The site on this DUF3343 domain-containing protein from Eubacteriales poses a mixed chemical problem. A binder has to cover a loop tryptophan, accommodate the charged aspartate and arginine just before it, and reach across to a small aliphatic patch and a polar N-terminus. All structures and binding outcomes here are computed, not measured.

Target: MKNPSLMIFRSVTYAQRAGRALEKQGITTYMLRSQAILGGGSCSYALKVEPKQLERSLEILRQCQISVNGVYVLDRWGHYQKAQ

Starting antibody Fv: VH: EVQLVESGPALVKPTQTLTLTCSFSGFSLSTDGIIVSWIRQPPGKALEWLALIPSPDDPGYITYSSSLKTRLTISKDTSKSQVVLTMTNMDPVDTATYYCARSLSSDDEPAQGFDLWGRGTLVTVSS VL: QPVLTQPPSASGTPGQRVTISCSGSSSDVDILYASWYQQVPGTAPKLLIYGDDDRPSGVPDRFSGSKSATSASLAISGLQSEDEADYYCAAQFYTNPPNWVFGGGTKLTVL

The two are predicted to dock like this:
């Protein structure tokens, strides 16, 4: 997956539920611990998603009432910027 | 016609500060997407990336090798077409050929490699 | 800090196909774009492959690149005596801040 966007979740349970909901809609995601990319001391989880699928993913998760704790998008300089 | 040329001292004493200049022609650092890096190679050893400075003036985009960042400062002078690296507290293990190299980012994508290299300048740190 | 690991040496005979691997150190942190460089002793590195699998103008199509999330590979087909050189991979990692990392290099001998 090239230049993935990140959706951050409060717990592994939220990330797993989000991943299943998105996969049912044909959106591929990969789960990782958010600190591997973003650093920091908290053990939260992220889903990687294709940049073109980010907006659709957020809409699906909103409809499923699965809250997202942060959104990060890779910029042209290779830095992750907080989008929401 | 597009080129990078490194300049600086050939010999440095231990504890001194090294200053290297990368001079370029045929392009401007203000050109969208331009990134200049410093990379070194000890004799007979691997390439090691040191630092980069991209065309935006935001210092948050300057990036240093994590192992060397306390010793490195990179800056640019766009009007002189120059990028400068300083490295403090030089030691014999820092003996290397020092290269400057260019990479390009596009509107949508990070840089994909170093497409232009200077010839390199050998810096020897005496024992 | 992520590292890229290459075999220290590789060899082949003229006309053979040789592959050189480049492996990232962490399963949790992927590689952005991989690139490959040829270095003849005493000269500056030359770009062979950028953006995982693209060749700059003037690089023969017998050089090819491929990439997975955590590793990259350079393939040289139709091996020639002038291919004897050092080969380096490089990549940024999906980290904040991103850093460039070079592999340790592979000395290719043409037998």
């Amino acid at each position: 997956m090239k230049n993935p966007s990140l959706m951050i979740f409060r717990s592994v349970t939220y990330a797993q539920r989000a991943g299943r909901a998105l996969e049912k809609q044909g959106i591929t995601t990969y789960m990782l611990r958010s600190q591997a990319i973003l650093g920091g001391g908290s053990c939260s989880y992220a889903l990687k998603v294709e940049p073109k699928q980010l907006e659709r993913s957020l809409e699906i998760l909103r409809q499923c009432q699965i809250s997202v704790n942060g959104v990060y998008v890779l910029d042209r300089w290779g830095h992750y910027q907080k989008a929401q | 016609e597009v080129q990078l040329v490194e300049s600086g001292p050939a010999l440095v004493k231990p504890t001194q500060t090294l200053t290297l200049t990368c001079s370029f022609s045929g392009f401007s650092l203000s050109t969208d997407g331009i990134i200049v890096s410093w990379i070194r190679q000890p004799p007979g050893k691997a390439l090691e990336w040191l630092a980069l400075i991209p065309s935006p003036d935001d210092p948050g985009y300057i990036t240093y090798s994590s192992s060397l960042k306390t010793r490195l400062t990179i800056s640019k002078d766009t009007s002189k077409s120059q990028v400068v690296l300083t490295m403090t507290n030089m030691d014999p293990v820092d003996t290397a050929t020092y290269y400057c190299a260019r990479s390009l980012s596009s509107d949508d994508e990070p840089a994909q490699g170093f497409d232009l290299w200077g010839r390199g300048t050998l810096v020897t740190v005496s024992s | 800090q992520p590292v890229l690991t290459q075999p220290p040496s590789a060899s082949g005979t003229p006309g053979q196909r040789v592959t050189i691997s480049c492996s990232g150190s962490s399963s949790d942190v992927d590689i952005l774009y991989a690139s490959w460089y040829q270095q003849v002793p005493g000269t500056a590195p030359k770009l062979l492959i950028y953006g995982d699998d693209d060749r700059p103008s003037g690089v023969p199509d017998r050089f090819s690149g491929s990439k997975s999330a955590t590793s990259a590979s350079l393939a040289i087909s139709g091996l020639q005596s002038e291919d004897e050189a050092d080969y380096y991979c490089a990549a940024q990692f999906y980290t904040n801040p991103p850093n460039w990392v070079f592999g340790g290099g592979t000395k290719l001998t043409v037998l």

Binder residues carry HC or LC for the heavy or light chain, and unprefixed residues are the target's. Numbering runs sequentially along each chain and follows no antibody scheme.

## Design 1: around H79

The replacements are HC G60E/Y61I and LC D28S/P97W. HC Y61 hydrogen-bonds to D75 and lies against W77 and H79, while the other three only graze the target. Predicted engagement falls sharply, and no reliable pose emerges. Losing the tyrosine is a plausible cause, though it is not isolated.

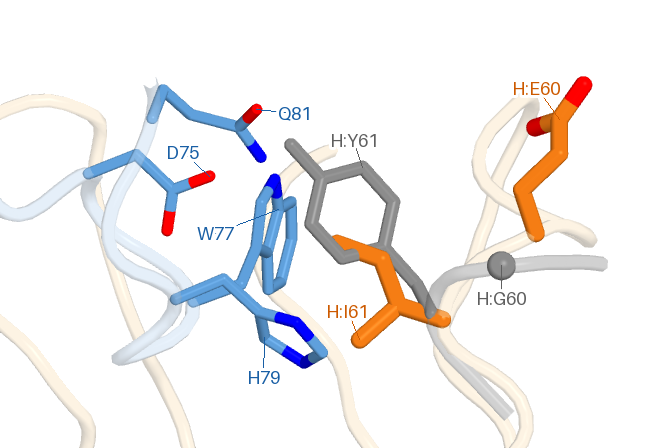
HC Y61I/G60E laid onto the earlier pose near D75, W77, H79 and Q81, with old side chains gray, new ones orange and target residues blue. The close-ups each come from a single predicted structure, whose polar contacts are dashed; the text counts only contacts that most of the models share.

## Design 2: opposite W77 and K48

HC P56A/A111I is combined with LC D30N/T95I. HC P56 rests on W77, LC D30 forms a salt bridge with K48, and the others are peripheral. The computed effect is a large reduction in binding relative to the start. Without a dependable pose, I can only suspect the missing charge or proline ring.

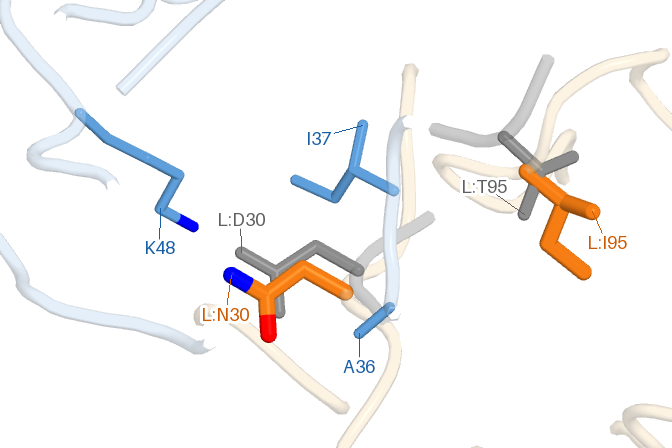
LC T95I/D30N with A36, I37 and K48.

## Design 3: amides near R76

In HC G33N/S106Q/D108N with LC V29T, HC S106 has a backbone hydrogen bond to R76 and LC V29 touches A36. HC G33 skims R76 and W77, and HC D108 has no steady partner. With these replacements, modelled binding is greatly weakened. No convincing complex forms, so the contacts cannot single out a cause.

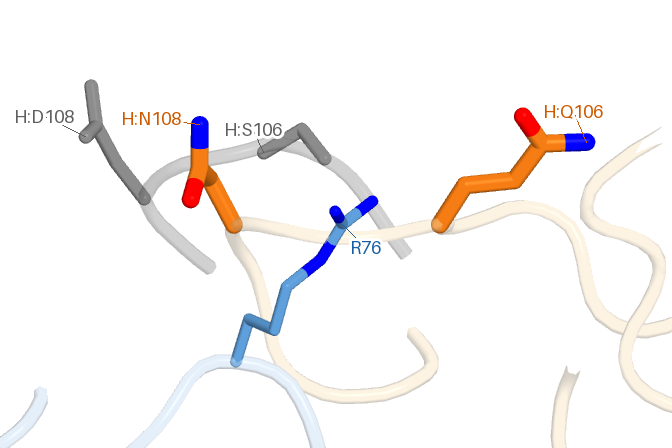
HC D108N/S106Q laid onto the earlier pose beside R76.

## Design 4: at the target's N-terminus

LC Y33Q replaces a tyrosine that leans on K2 and hydrogen-bonds to N3. By the model's reckoning, this is a far weaker binder than the start, with no settled pose. Glutamine can still make hydrogen bonds, so the ring's shape and packing are probably what it fails to supply.

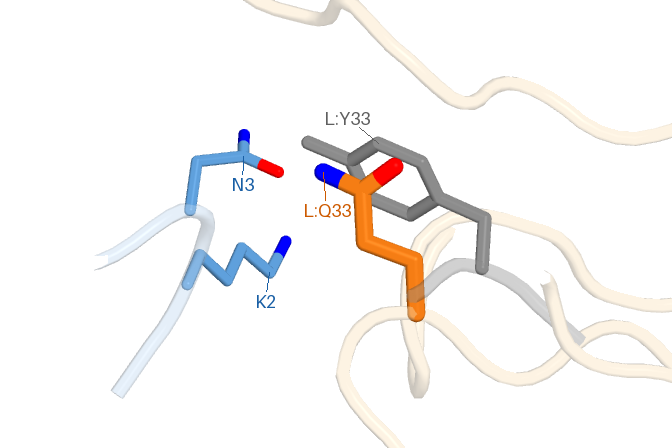
LC Y33Q beside K2 and N3.

## Design 5: conservative replacements

HC I34V/S105A/S106T comes with LC V29L. Both serines make backbone hydrogen bonds to R76, and HC S105 adds another bond to R76 and contact with W77. HC I34 brushes W77, and LC V29 meets A36. Bearing these replacements, the binder is predicted to bind more strongly, and it becomes the best design so far.

The backbone bonds survive, and HC A105 still meets W77, so the serine hydroxyl looks dispensable. LC D28 now rests on A36, while LC Y94 trades N3 and P4 for G78. A less polar neighbour may suit W77, but no single replacement can take the credit.

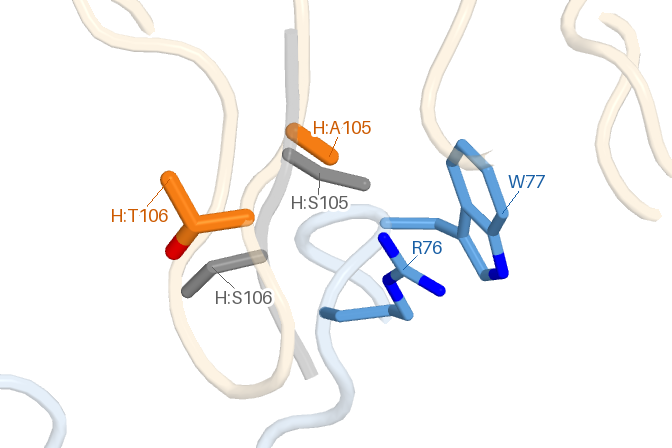
HC S105A/S106T with R76 and W77.

## Design 6: a ring in CDR-H3

HC D108Y replaces an aspartate in glancing contact with N3 and R76. The expected grip is looser than that of design 5. The tyrosine merely brushes R76, so it may give up a favorable charge near the arginine without gaining useful packing.

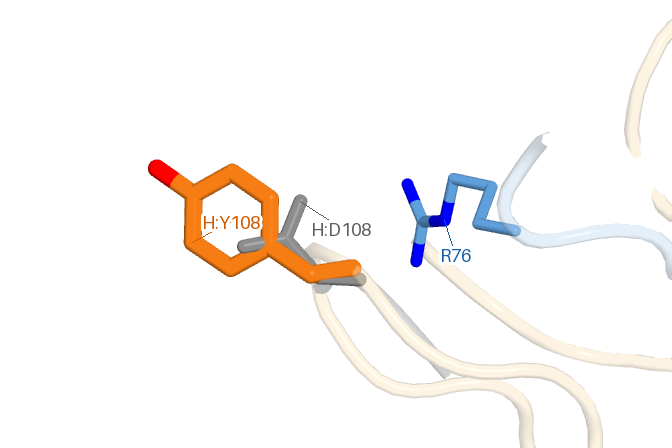
HC D108Y near R76.

## Design 7: branched side chains

HC Y61L/A105V/T106V and LC Y94T alter the partner of D75, two backbone partners of R76, and a ring covering L74, G78 and Y80. Modelled engagement drops steeply, leaving no trustworthy pose. Removing two aromatic rings could explain this, as could crowding R76 and W77.

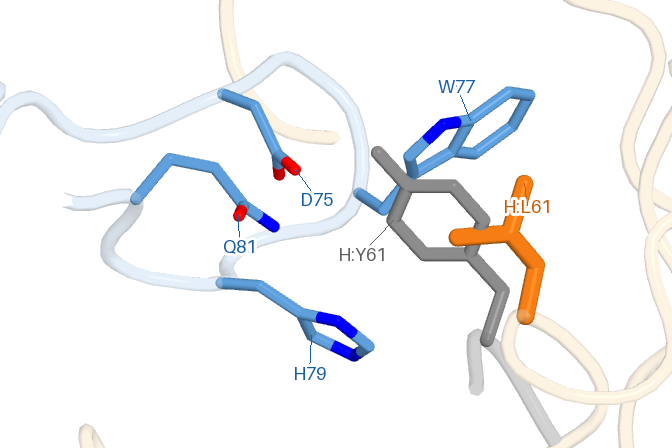
HC Y61L with D75, W77, H79 and Q81.

## Design 8: a methyl in CDR-H1

HC G33A adds a methyl where glycine lightly touches R76 and W77. Judged against the best design so far, the predicted effect is reduced binding. HC D32 loses its salt bridge to R76 and HC P110 its packing there, although hydrogen bonds to Q81 and N3 appear elsewhere. Glycine probably allows the loop geometry that presents HC D32 to the arginine.

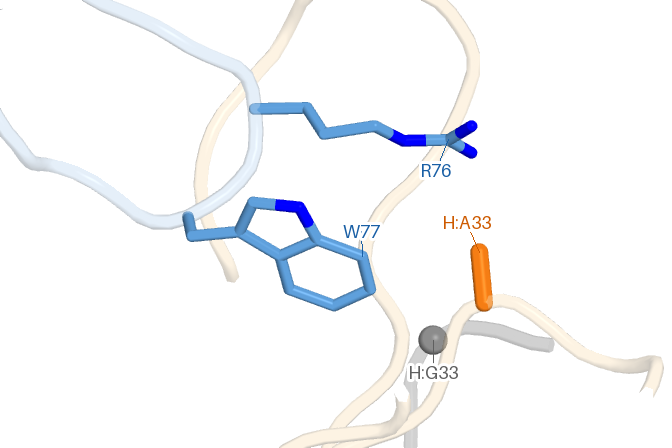
HC G33A beside R76 and W77.

## Design 9: a hydroxyl in CDR-L3

LC Y94F takes the hydroxyl off the ring lying against L74, G78 and Y80. Computed binding is left essentially unchanged, and design 5 is retained. Phenylalanine keeps L74 and G78 but leaves Y80, and LC L29 slips off A36. The ring seems to do most of the work here.

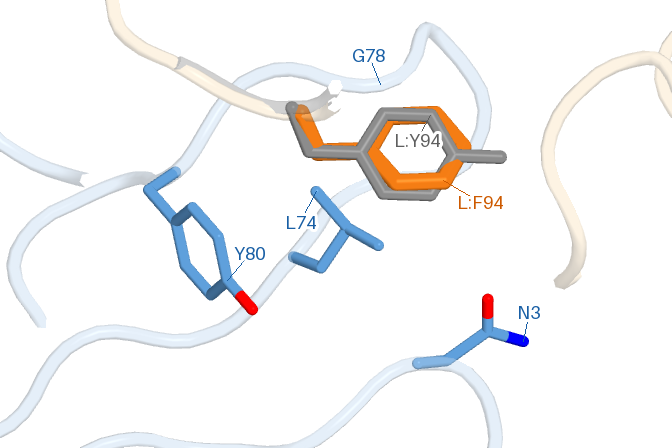
LC Y94F among N3, L74, G78 and Y80.

## Design 10: moving an aromatic ring

HC G60F/Y61L/D107N changes the tyrosine bonded to D75, a glycine grazing H79 and an aspartate grazing R76. The model rates this a weaker binder than design 5. HC L61 keeps W77 and H79 but loses D75, and HC F60 adds little contact. Leucine apparently covers only the hydrophobic part of the tyrosine's job, though the other replacements may contribute.

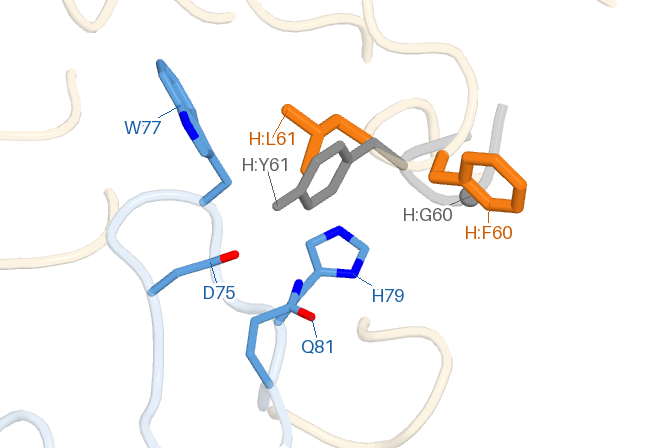
HC Y61L/G60F with D75, W77, H79 and Q81.

## Design 11: changing side-chain size

HC D32E/P56L with LC T95A alters the salt-bridge partner of R76, a proline on W77, and a threonine at the edge of A36 and I37. This variant is predicted to bind much less strongly. Yet HC E32 keeps the salt bridge and HC L56 still meets W77, while LC Y94 shifts from G78 to N3. The contacts do not explain so large a drop.

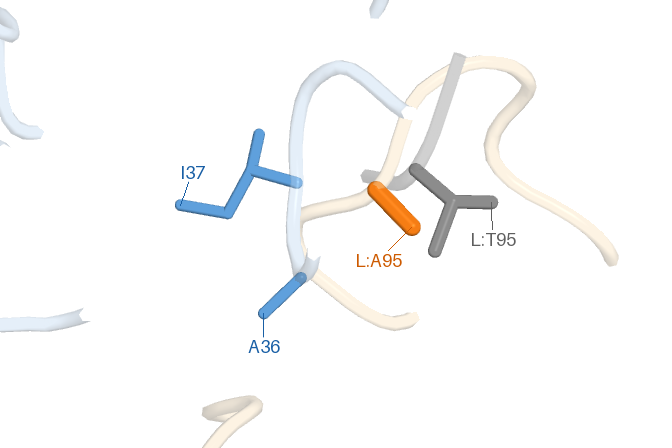
LC T95A near A36 and I37.

## Design 12: charge in CDR-H1

HC D32V puts a hydrophobic side chain in place of the carboxylate paired with R76. The binder is then expected to grip far more loosely than design 5, and it finds no reliable pose. Valine cannot pair with arginine, which points to the salt bridge as an anchor.

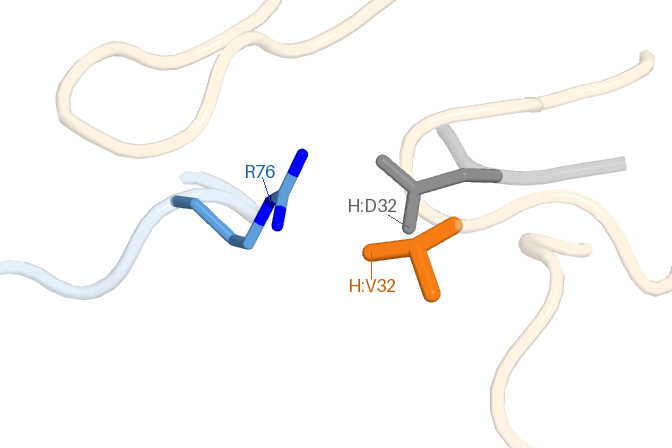
HC D32V beside R76.

## Design 13: a leucine in CDR-L1

LC L32T replaces a leucine that has no steady target contact. Predicted engagement strengthens, making this the best design so far. The threonine only brushes N3, but LC D52 gains a salt bridge with K2, while LC L29 eases off A36. The benefit is probably indirect, with the smaller, polar residue letting the target's N-terminus settle against the light chain.

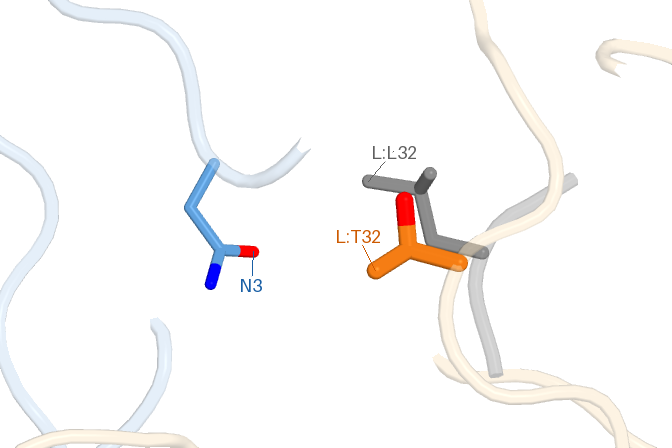
LC L32T near N3.

## Design 14: two more carboxylates

HC G33D/S55D and LC L29I/T95S all replace marginal contacts, the heavy pair around R76 and W77 and the light pair at A36 and I37. Against design 13, the computed effect is a large reduction in binding. HC D33 forms a salt bridge with R76, but HC D32 and HC P110 lose their hold on it. The echo of HC G33A suggests that a side chain here disturbs the arginine's seating, although three other replacements complicate the reading.

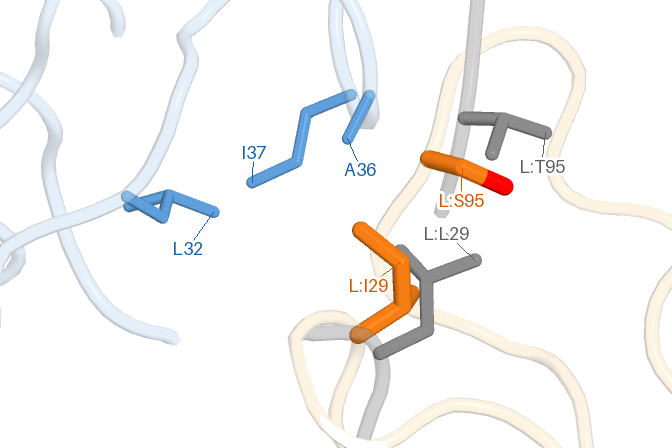
LC T95S/L29I with the target's L32, A36 and I37.

## Design 15: amides and a proline

In HC E109N/A111P with LC D28N, HC E109 skims N3 and R76, HC A111 skims R76, and LC D28 rests on the target's L32 and A36. When these enter design 13, predicted binding improves, and all three are kept.

HC N109 hydrogen-bonds to N3, HC P110 reaches L74, and LC S27 bonds to the A36 backbone as LC N28 withdraws. In exchange, LC Y33 loses its bond to N3, and LC N96 its backbone bond to I37 and packing on L38. The new amide contact or a proline-stiffened loop may be responsible, but their shares cannot be separated.

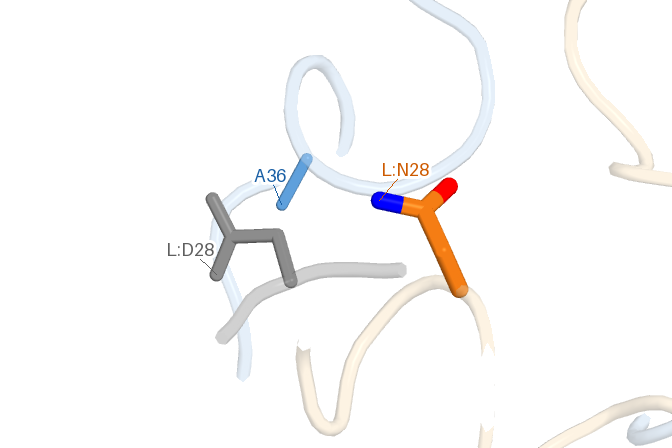
LC D28N near A36, with the old binder laid onto the new pose.

## What the predictions favor

Design 15 is the best overall, with far stronger predicted binding than the start and a confidently modelled interface. It carries HC I34V/S105A/S106T/E109N/A111P and LC D28N/V29L/L32T.

Final sequence: VH: EVQLVESGPALVKPTQTLTLTCSFSGFSLSTDGVIVSWIRQPPGKALEWLALIPSPDDPGYITYSSSLKTRLTISKDTSKSQVVLTMTNMDPVDTATYYCARSLATDDNPPQGFDLWGRGTLVTVSS VL: QPVLTQPPSASGTPGQRVTISCSGSSSNLDITYASWYQQVPGTAPKLLIYGDDDRPSGVPDRFSGSKSATSASLAISGLQSEDEADYYCAAQFYTNPPNWVFGGGTKLTVL

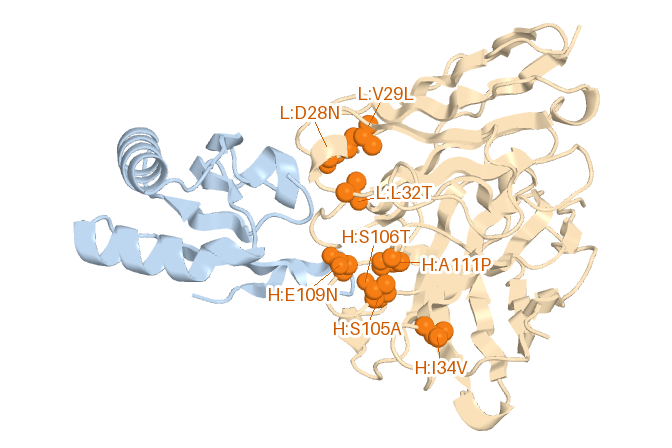
The whole final complex, with the target pale blue, the binder pale orange and side chains that differ from the start as orange spheres.

The predictions favor an interface centred on R76 and W77. The arginine wants aspartate at HC 32, glycine at HC 33, and backbone hydrogen bonds from small residues at HC 105 and 106. The tryptophan wants the nonpolar surfaces of HC I35, HC P54, HC P56 and HC A105, with tyrosine at HC 61 also serving D75.

On the light chain, they favor tyrosine at LC 33 against K2 and an aromatic ring at LC 94 over L74 and G78, the latter's hydroxyl being optional. Carboxylates at LC 30 and 52 meet K48 and K2, and compact polar residues at LC 32 and HC 109 suit the surroundings of N3.

They disfavor removing those rings, neutralizing HC D32, or adding a side chain at HC 33, even one that makes its own salt bridge. The predicted gains come from modest replacements that leave these anchors in place.